The target is phosphoribosyl-AMP cyclohydrolase from Nesterenkonia: MSSSEETETAETPEPSTPEPSSPESEQPGSVFEAVRFNADGLVPVITQDAETSEVLMLAWMNAEALGITLATRQGVYFSRSRQELWRKGATSGNVQHVVSLALDCDGDTVLMRVQQSGPACHTGTTTCFTGREITDA

The starting design is an 82-residue minibinder: QHHKSMDEIFENIKKEFYKLYRKYRPEFLKYLKENQDLYEKLQERFFKLVGKSGYTPEIKYRINIIILYILLRKFLKELKAQ

Modelled complex:
């Protein structure tokens, strides 16, 4: 139960009860309605190691990638440059088993926690940010 | 924290699919007939992506539900645009 709902001031029942503020498109539905895809039909996905909490990579999903990911628990993304779906680890074996999904406050970014097999980056590093620091640690 | 299991998320998608399917069944079935090539292309793409580990009966079922839900959402979007 959200704390914000529990902390609602039960003030006098003003005629201020707003009308249902959620259009039918915002009504309860599936995760597909909760995700705010951009104008290209894409949402950014931050993929995090479920065990270490490291940010492994950032990539993109369209609705198809999201759907396959949910059906299979495999990390499937959409390549903007190739305009195609791709499954992480299909060639390398460095696959991702999806543990959970979350949305940010606006619903326009996905946090995906995975159990990562092997290095997450095609360069062989644990994360795509490993060894790419601009500032000193 | 968002602690819903992946299975619970999928069950919600399935429930929403059947809710909308029952409401729009005749029109959606016509849409599927008219867009059979799209349905077949999605099946080919999805099953190719999952590889060998994705051929369990459970995964095949889930994939087909997702494909149908994607098409139902596309159908509804087109219906609203008319």
């Amino acid at each position: 139960m959200s704390s914000s709902e529990e902390t609602e001031t039960a003030e006098t029942p003003e005629p201020s009860t707003p009308e249902p503020s959620s259009p039918e498109s915002e009504q309860p539905g599936s995760v597909f309605e909760a995700v705010r895809f951009n104008a290209d039909g894409l949402v950014p996905v931050i993929t995090q190691d479920a065990e270490t909490s490291e940010v492994l990579m950032l990539a993109w999903m369209n609705a198809e990638a999201l759907g396959i990911t949910l059906a299979t628990r495999q990390g499937v993304y959409f390549s903007r440059s190739r305009q195609e779906l791709w499954r992480k680890g299909a060639t390398s074996g460095n696959v991702q088993h999806v543990v959970s999904l979350a949305l940010d406050c606006d619903g326009d970014t996905v946090l995906m926690r995975v159990q990562q097999s092997g290095p997450a980056c095609h360069t062989g590093t644990t994360t795509c940010f490993t060894g790419r620091e601009i500032t000193d640690a | 924290q968002h602690h819903k299991s992946m299975d619970e998320i999928f069950e919600n998608i399935k429930k929403e699919f059947y809710k909308l399917y029952r409401k729009y069944r005749p029109e959606f079935l016509k849409y599927l007939k008219e867009n059979q090539d799209l349905y077949e292309k999605l099946q080919e793409r999805f099953f190719k992506l999952v590889g060998k580990s994705g051929y369990t009966p459970e995964i095949k079922y889930r994939i087909n539900i997702i494909i149908l839900y994607i098409l139902l959402r596309k159908f509804l979007k087109e219906l609203k645009a008319q």

The binder's two helices lie against the target helix spanning E64 to T72, reaching target V31, F32 and E33 and the strands around L85 and V98. Every structure and binding verdict here comes from computation rather than experiment. Each variant is made from the template, meaning the best design so far.

Binder Y69, in helix 2, hydrogen-bonds to target S30 and E33 and rests against S30 and F32. How does Y69F compare with the starting template?

It probably matches it, and is not kept. Phenylalanine retains the packing without the hydrogen bonds, suggesting that the hydroxyl adds little.

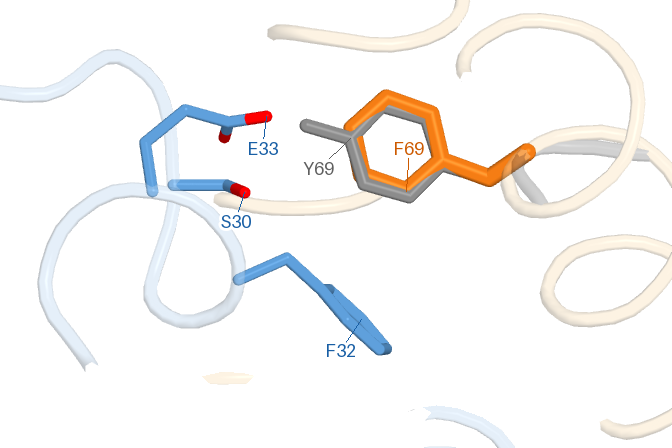
Y69F is shown with the old side chain gray, the new one orange, and target S30, F32 and E33 blue. Dashes in these pictures mark polar contacts in a single prediction; some don't hold up in repeat predictions, and the text doesn't count them.

Binder I63, in helix 2, leans on target T72. Does I63L push predicted affinity up or down?

Up, and this variant becomes the template. The binder repositions, with L63 against target I68 and A71, while binder I9 reaches target L101 and binder R45 meets target L85. Leucine branches farther from the backbone than isoleucine, which may fit this nonpolar patch better.

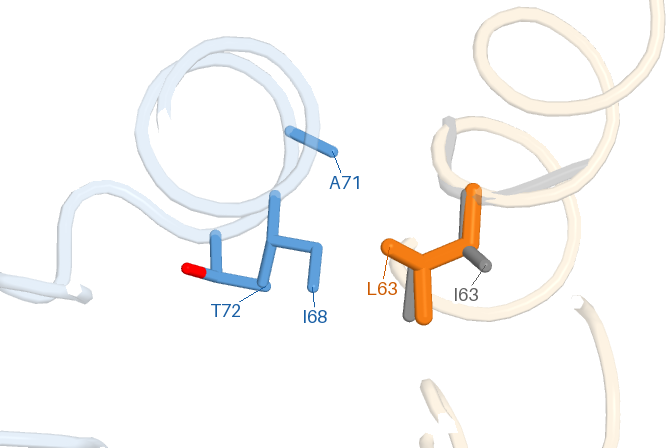
I63L is shown with target I68, A71 and T72.

Binder V50, in helix 1, now only grazes target T72 and R87. Is the V50I variant predicted to bind more tightly than the template?

No, about as tightly, so valine stays. Isoleucine contacts target I68 and T72, but binder I9 leaves target L101. Extra bulk here seems to bring no net benefit.

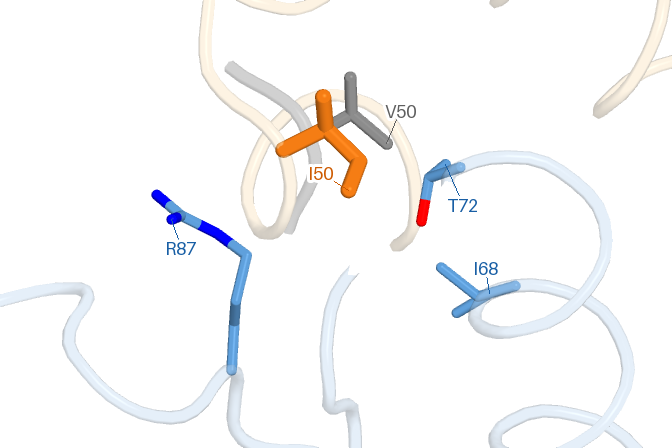
V50I appears beside target I68, T72 and R87.

Binder E16, in helix 1, lies against target G29. Is the E16S variant expected to be at least as good as the template?

Yes, it matches the template without replacing it. Serine skims target G29, S30 and E33. Binder I13 and I66 gain contacts with target L70 and F32 respectively, while binder R73 loses its salt bridge to target E33, changes that may offset one another.

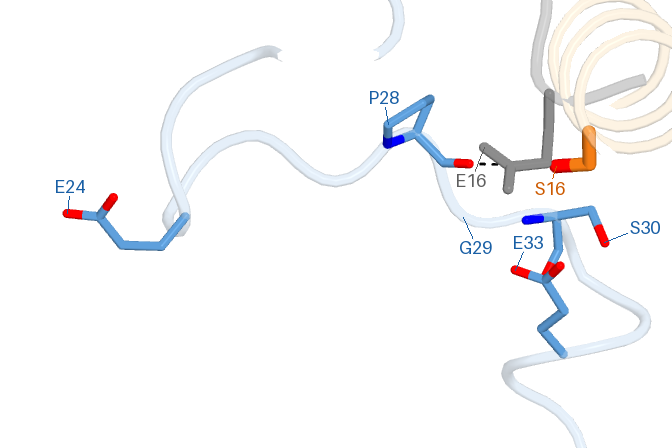
E16S is drawn with target G29, S30 and E33.

Binder Y18, in helix 1, touches E14 in the target's N-terminal tail. True or false: Y18L weakens predicted binding.

False; it barely shifts, and the template stands. The binder settles differently, with leucine just brushing target E5 and E6, so the original tail contact looks dispensable.

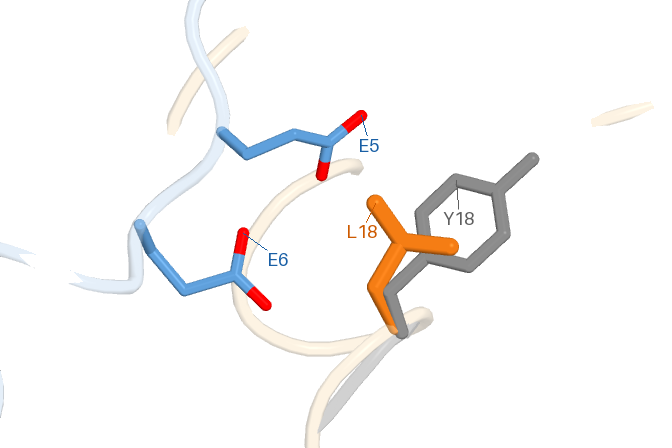
Y18L is shown with target E5 and E6.

Binder H3, in the loop before helix 1, contacts target A102. How does H3F fare against the template?

It probably performs about equally, and histidine stays. Phenylalanine covers target S100, A102, L111 and R113, and binder K4 gains a backbone hydrogen bond with target L101. The contacts do not explain why this brings no gain.

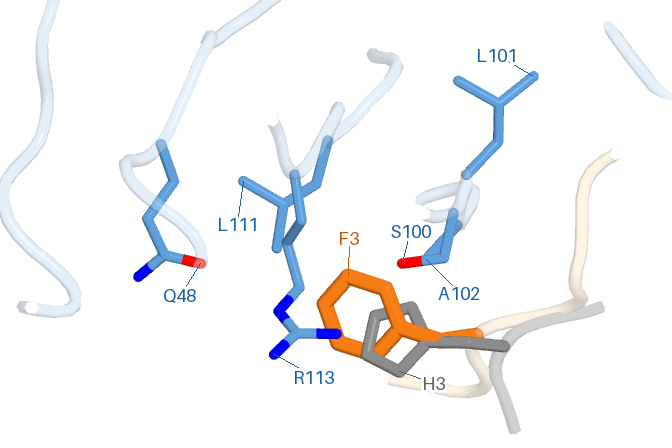
H3F appears with target S100, A102, L111 and R113.

H3Y replaces the same histidine beside target A102. Does it move predicted affinity up or down?

Neither direction, it seems, so the template is unchanged. Tyrosine reaches the same target residues as phenylalanine, suggesting that a larger ring is tolerated here but unrewarded.

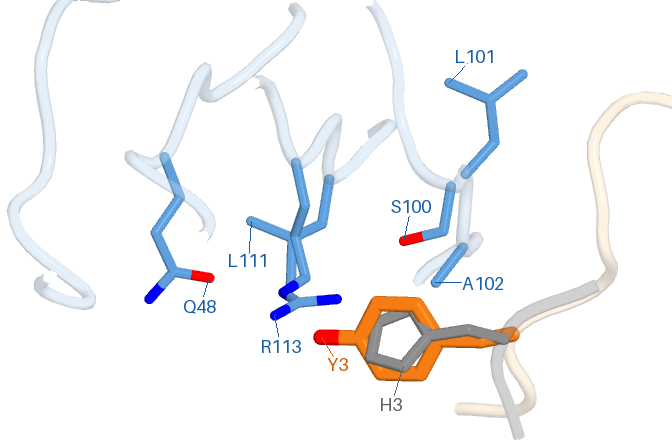
H3Y is drawn with target S100, A102, L111 and R113.

Binder R73, in helix 2, lies along target F32 and forms a salt bridge with target E33. Is the R73Y variant modelled to bind more tightly than the template?

No, less tightly, so arginine stays. Tyrosine loses the F32 contact and scarcely reaches E33. Binder E16 also sits near the like-charged target E33, and binder I9 leaves target L101. Since E16S loses the salt bridge without penalty, the cost may come from giving up packing and charge pairing together.

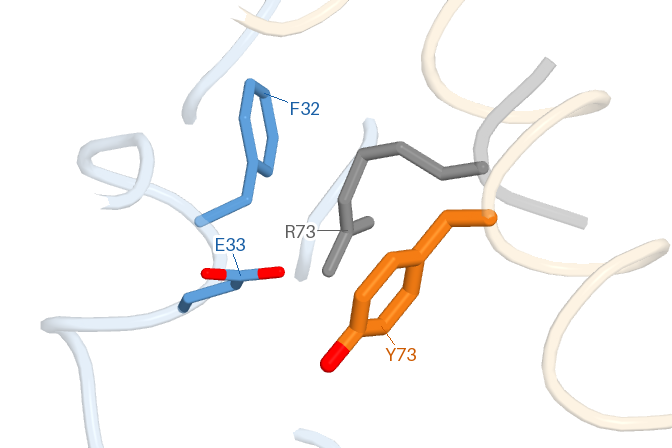
Binder R73Y is shown with target F32 and E33.

Binder R22, in helix 1, has no lasting contact with the target. Is the R22K variant expected at least to equal the template?

Yes, it draws level, but is not adopted. Lysine keeps the charge and likewise finds no partner. Binder I9 loses target L101 here too, apparently at little cost.

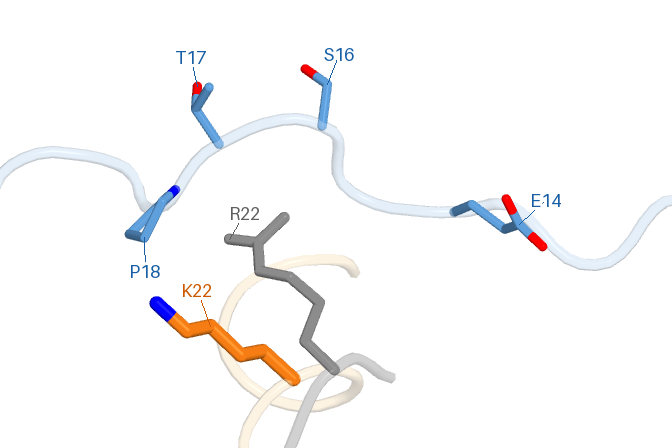
R22K appears with target E14, S16, T17 and P18.

Binder K4, in the opening loop, lightly touches target S100 and L101. True or false: K4R makes a weaker binder in the model.

False; predicted binding hardly changes, and lysine stays. Arginine makes no persistent contact, which suggests that this side chain contributes little.

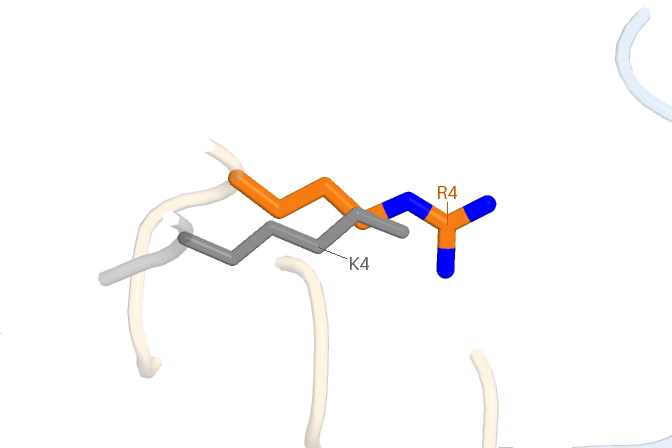
Binder K4R is shown with no target residue close enough to draw.

R22Y puts an aromatic ring in place of the unpartnered binder R22. How does this variant compare with the template?

It probably matches it, and is set aside. Tyrosine only brushes P15 and S16 in the target's tail, perhaps too lightly to matter.

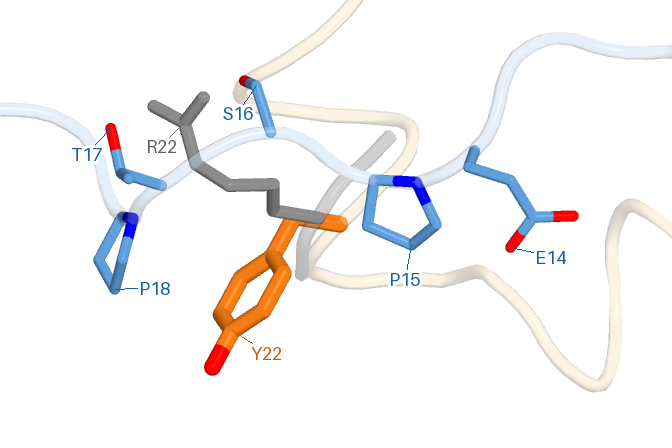
R22Y is drawn with target residues E14 through P18.

Binder Y69 has its ring against target S30 and F32 and hydrogen-bonds to S30 and E33. Does Y69N raise or lower predicted affinity?

Apparently neither, so tyrosine stays. Asparagine just grazes F32 as the binder moves. Binder R22 and L63 pick up target P15 and T72, while binder I9, L42 and R45 lose target L101, E64 and L85, respectively. Even the ring seems replaceable, possibly because the interface readjusts.

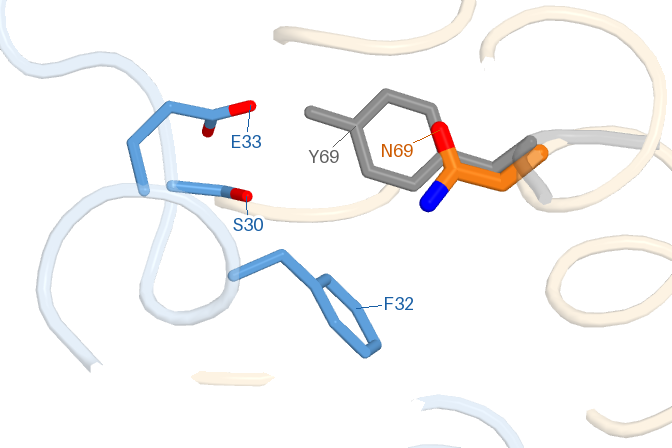
Y69N is shown with target S30, F32 and E33.

Binder I65, in helix 2, makes no consistent target contact. Is the I65V variant predicted to bind more tightly than the template?

No, just as tightly, and it is not kept. Valine also stays clear of the target, which likely explains the tie, although binder M6 loses touch with target S100.

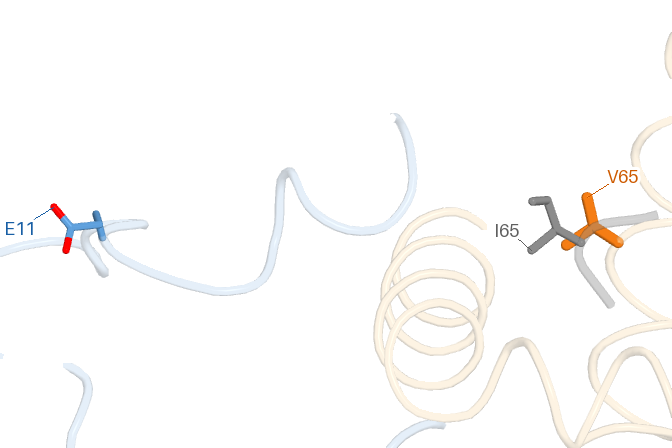
I65V appears with target E11.

Y18H changes the binder tyrosine that rests on target E14. Is this variant expected to meet the template's standard?

Yes, it matches it, and the template stays. Histidine holds no regular contact, again suggesting that this link to the tail is worth little.

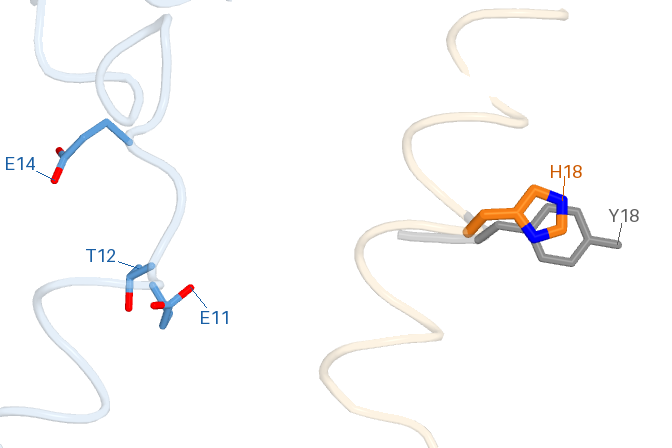
Y18H is drawn with target E11, T12 and E14.

E16D shortens the acidic binder side chain beside target G29. True or false: predicted binding becomes weaker.

False; it is about the same, and glutamate stays. Aspartate sits near the negative charge of target E33, and binder Y69 loses its hydrogen bond to that residue. Y69F also does without this bond, and water may soften the repulsion.

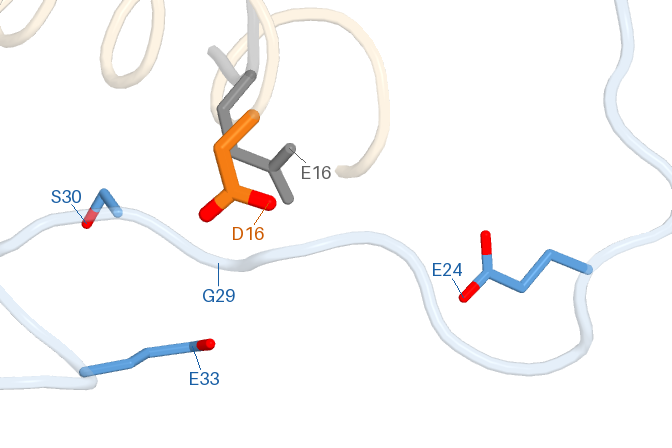
E16D is shown with target G29, S30 and E33.

Binder M6, at the start of helix 1, contacts target L70, R73 and the strand from V98 to L101. How does M6P measure up to the template?

It probably outperforms it, and becomes the new template. Proline keeps target L70, R73 and V98. Binder K4 forms a backbone-to-backbone hydrogen bond with target L101, and binder E58 gains a salt bridge to target R73. Proline often suits a helix's first turn, and its compact ring may let the neighboring backbone approach the strand. H3F gains the same hydrogen bond without improving, so that bond is unlikely to be the whole reason.

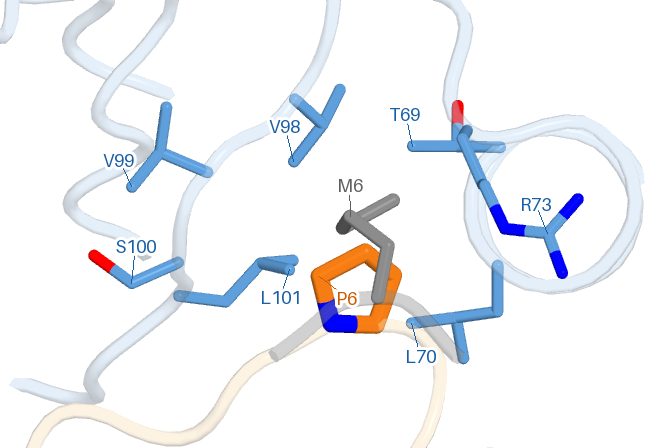
M6P appears with target L70, R73 and V98 through L101.

Binder Y61, in helix 2, has no stable partner on the target. Does Y61N send predicted affinity up or down?

Neither way, it seems, and tyrosine stays. Asparagine is equally unengaged, consistent with a position outside the interface.

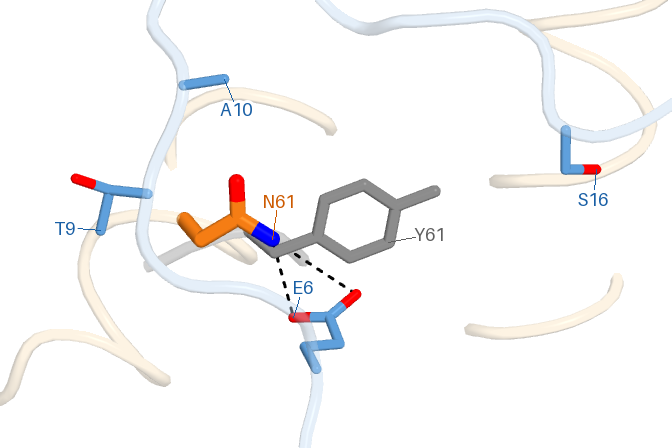
Y61N is drawn with target E6, T9, A10 and S16.

Binder L42, in helix 1, sits against target E64. Is the L42F variant computed to bind more tightly than the template?

No, about as tightly, so leucine stays. Phenylalanine meets the same glutamate and nothing new, so its added surface probably goes unused.

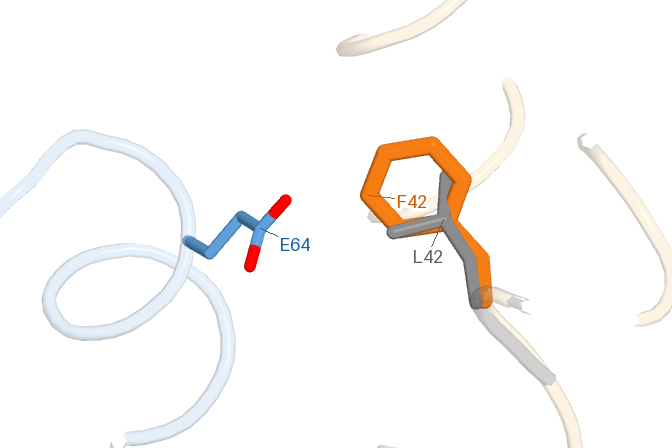
L42F is shown with target E64.

The best design carries I63L and M6P and is predicted to be far better than the start: QHHKSPDEIFENIKKEFYKLYRKYRPEFLKYLKENQDLYEKLQERFFKLVGKSGYTPEIKYRLNIIILYILLRKFLKELKAQ

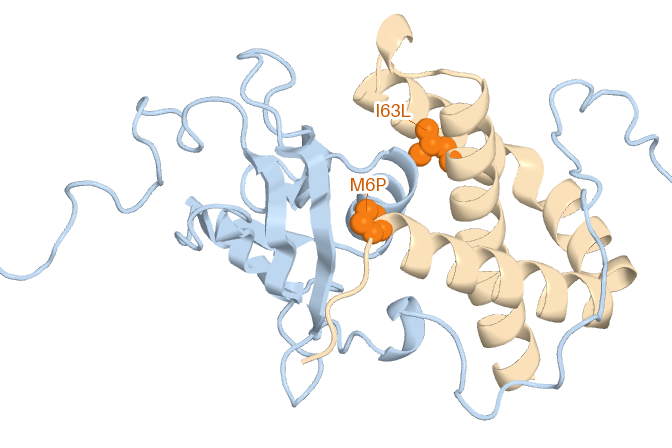
The final complex shows the target in pale blue and the binder in pale orange, with binder P6 and L63 as orange spheres.

The predictions favor a nonpolar binder face fitted to the target helix around I68 and A71. Leucine serves better than isoleucine at binder position 63, alongside binder F46, I59 and I66. Binder L49 extends this face toward target V76, L85 and W86, while binder I9 and I13 cover the patch around target V31. These supporting residues are never substituted, so their roles are inferred from contacts alone.

At binder position 6, the predictions prefer compact proline to methionine, with the opening loop hydrogen-bonded to target L101 and the acidic binder D7 and E58 paired with target R73. At binder position 73 they favor arginine, which can both lie against target F32 and pair with target E33; tyrosine there is the substitution to avoid.

They offer no clear reward for larger side chains at binder positions 3, 42 and 50, for the alternatives tried at 16 and 69, or for changes near the target's tail. In these models, the shape of a well-placed side chain appears to count for more than simply adding contacts.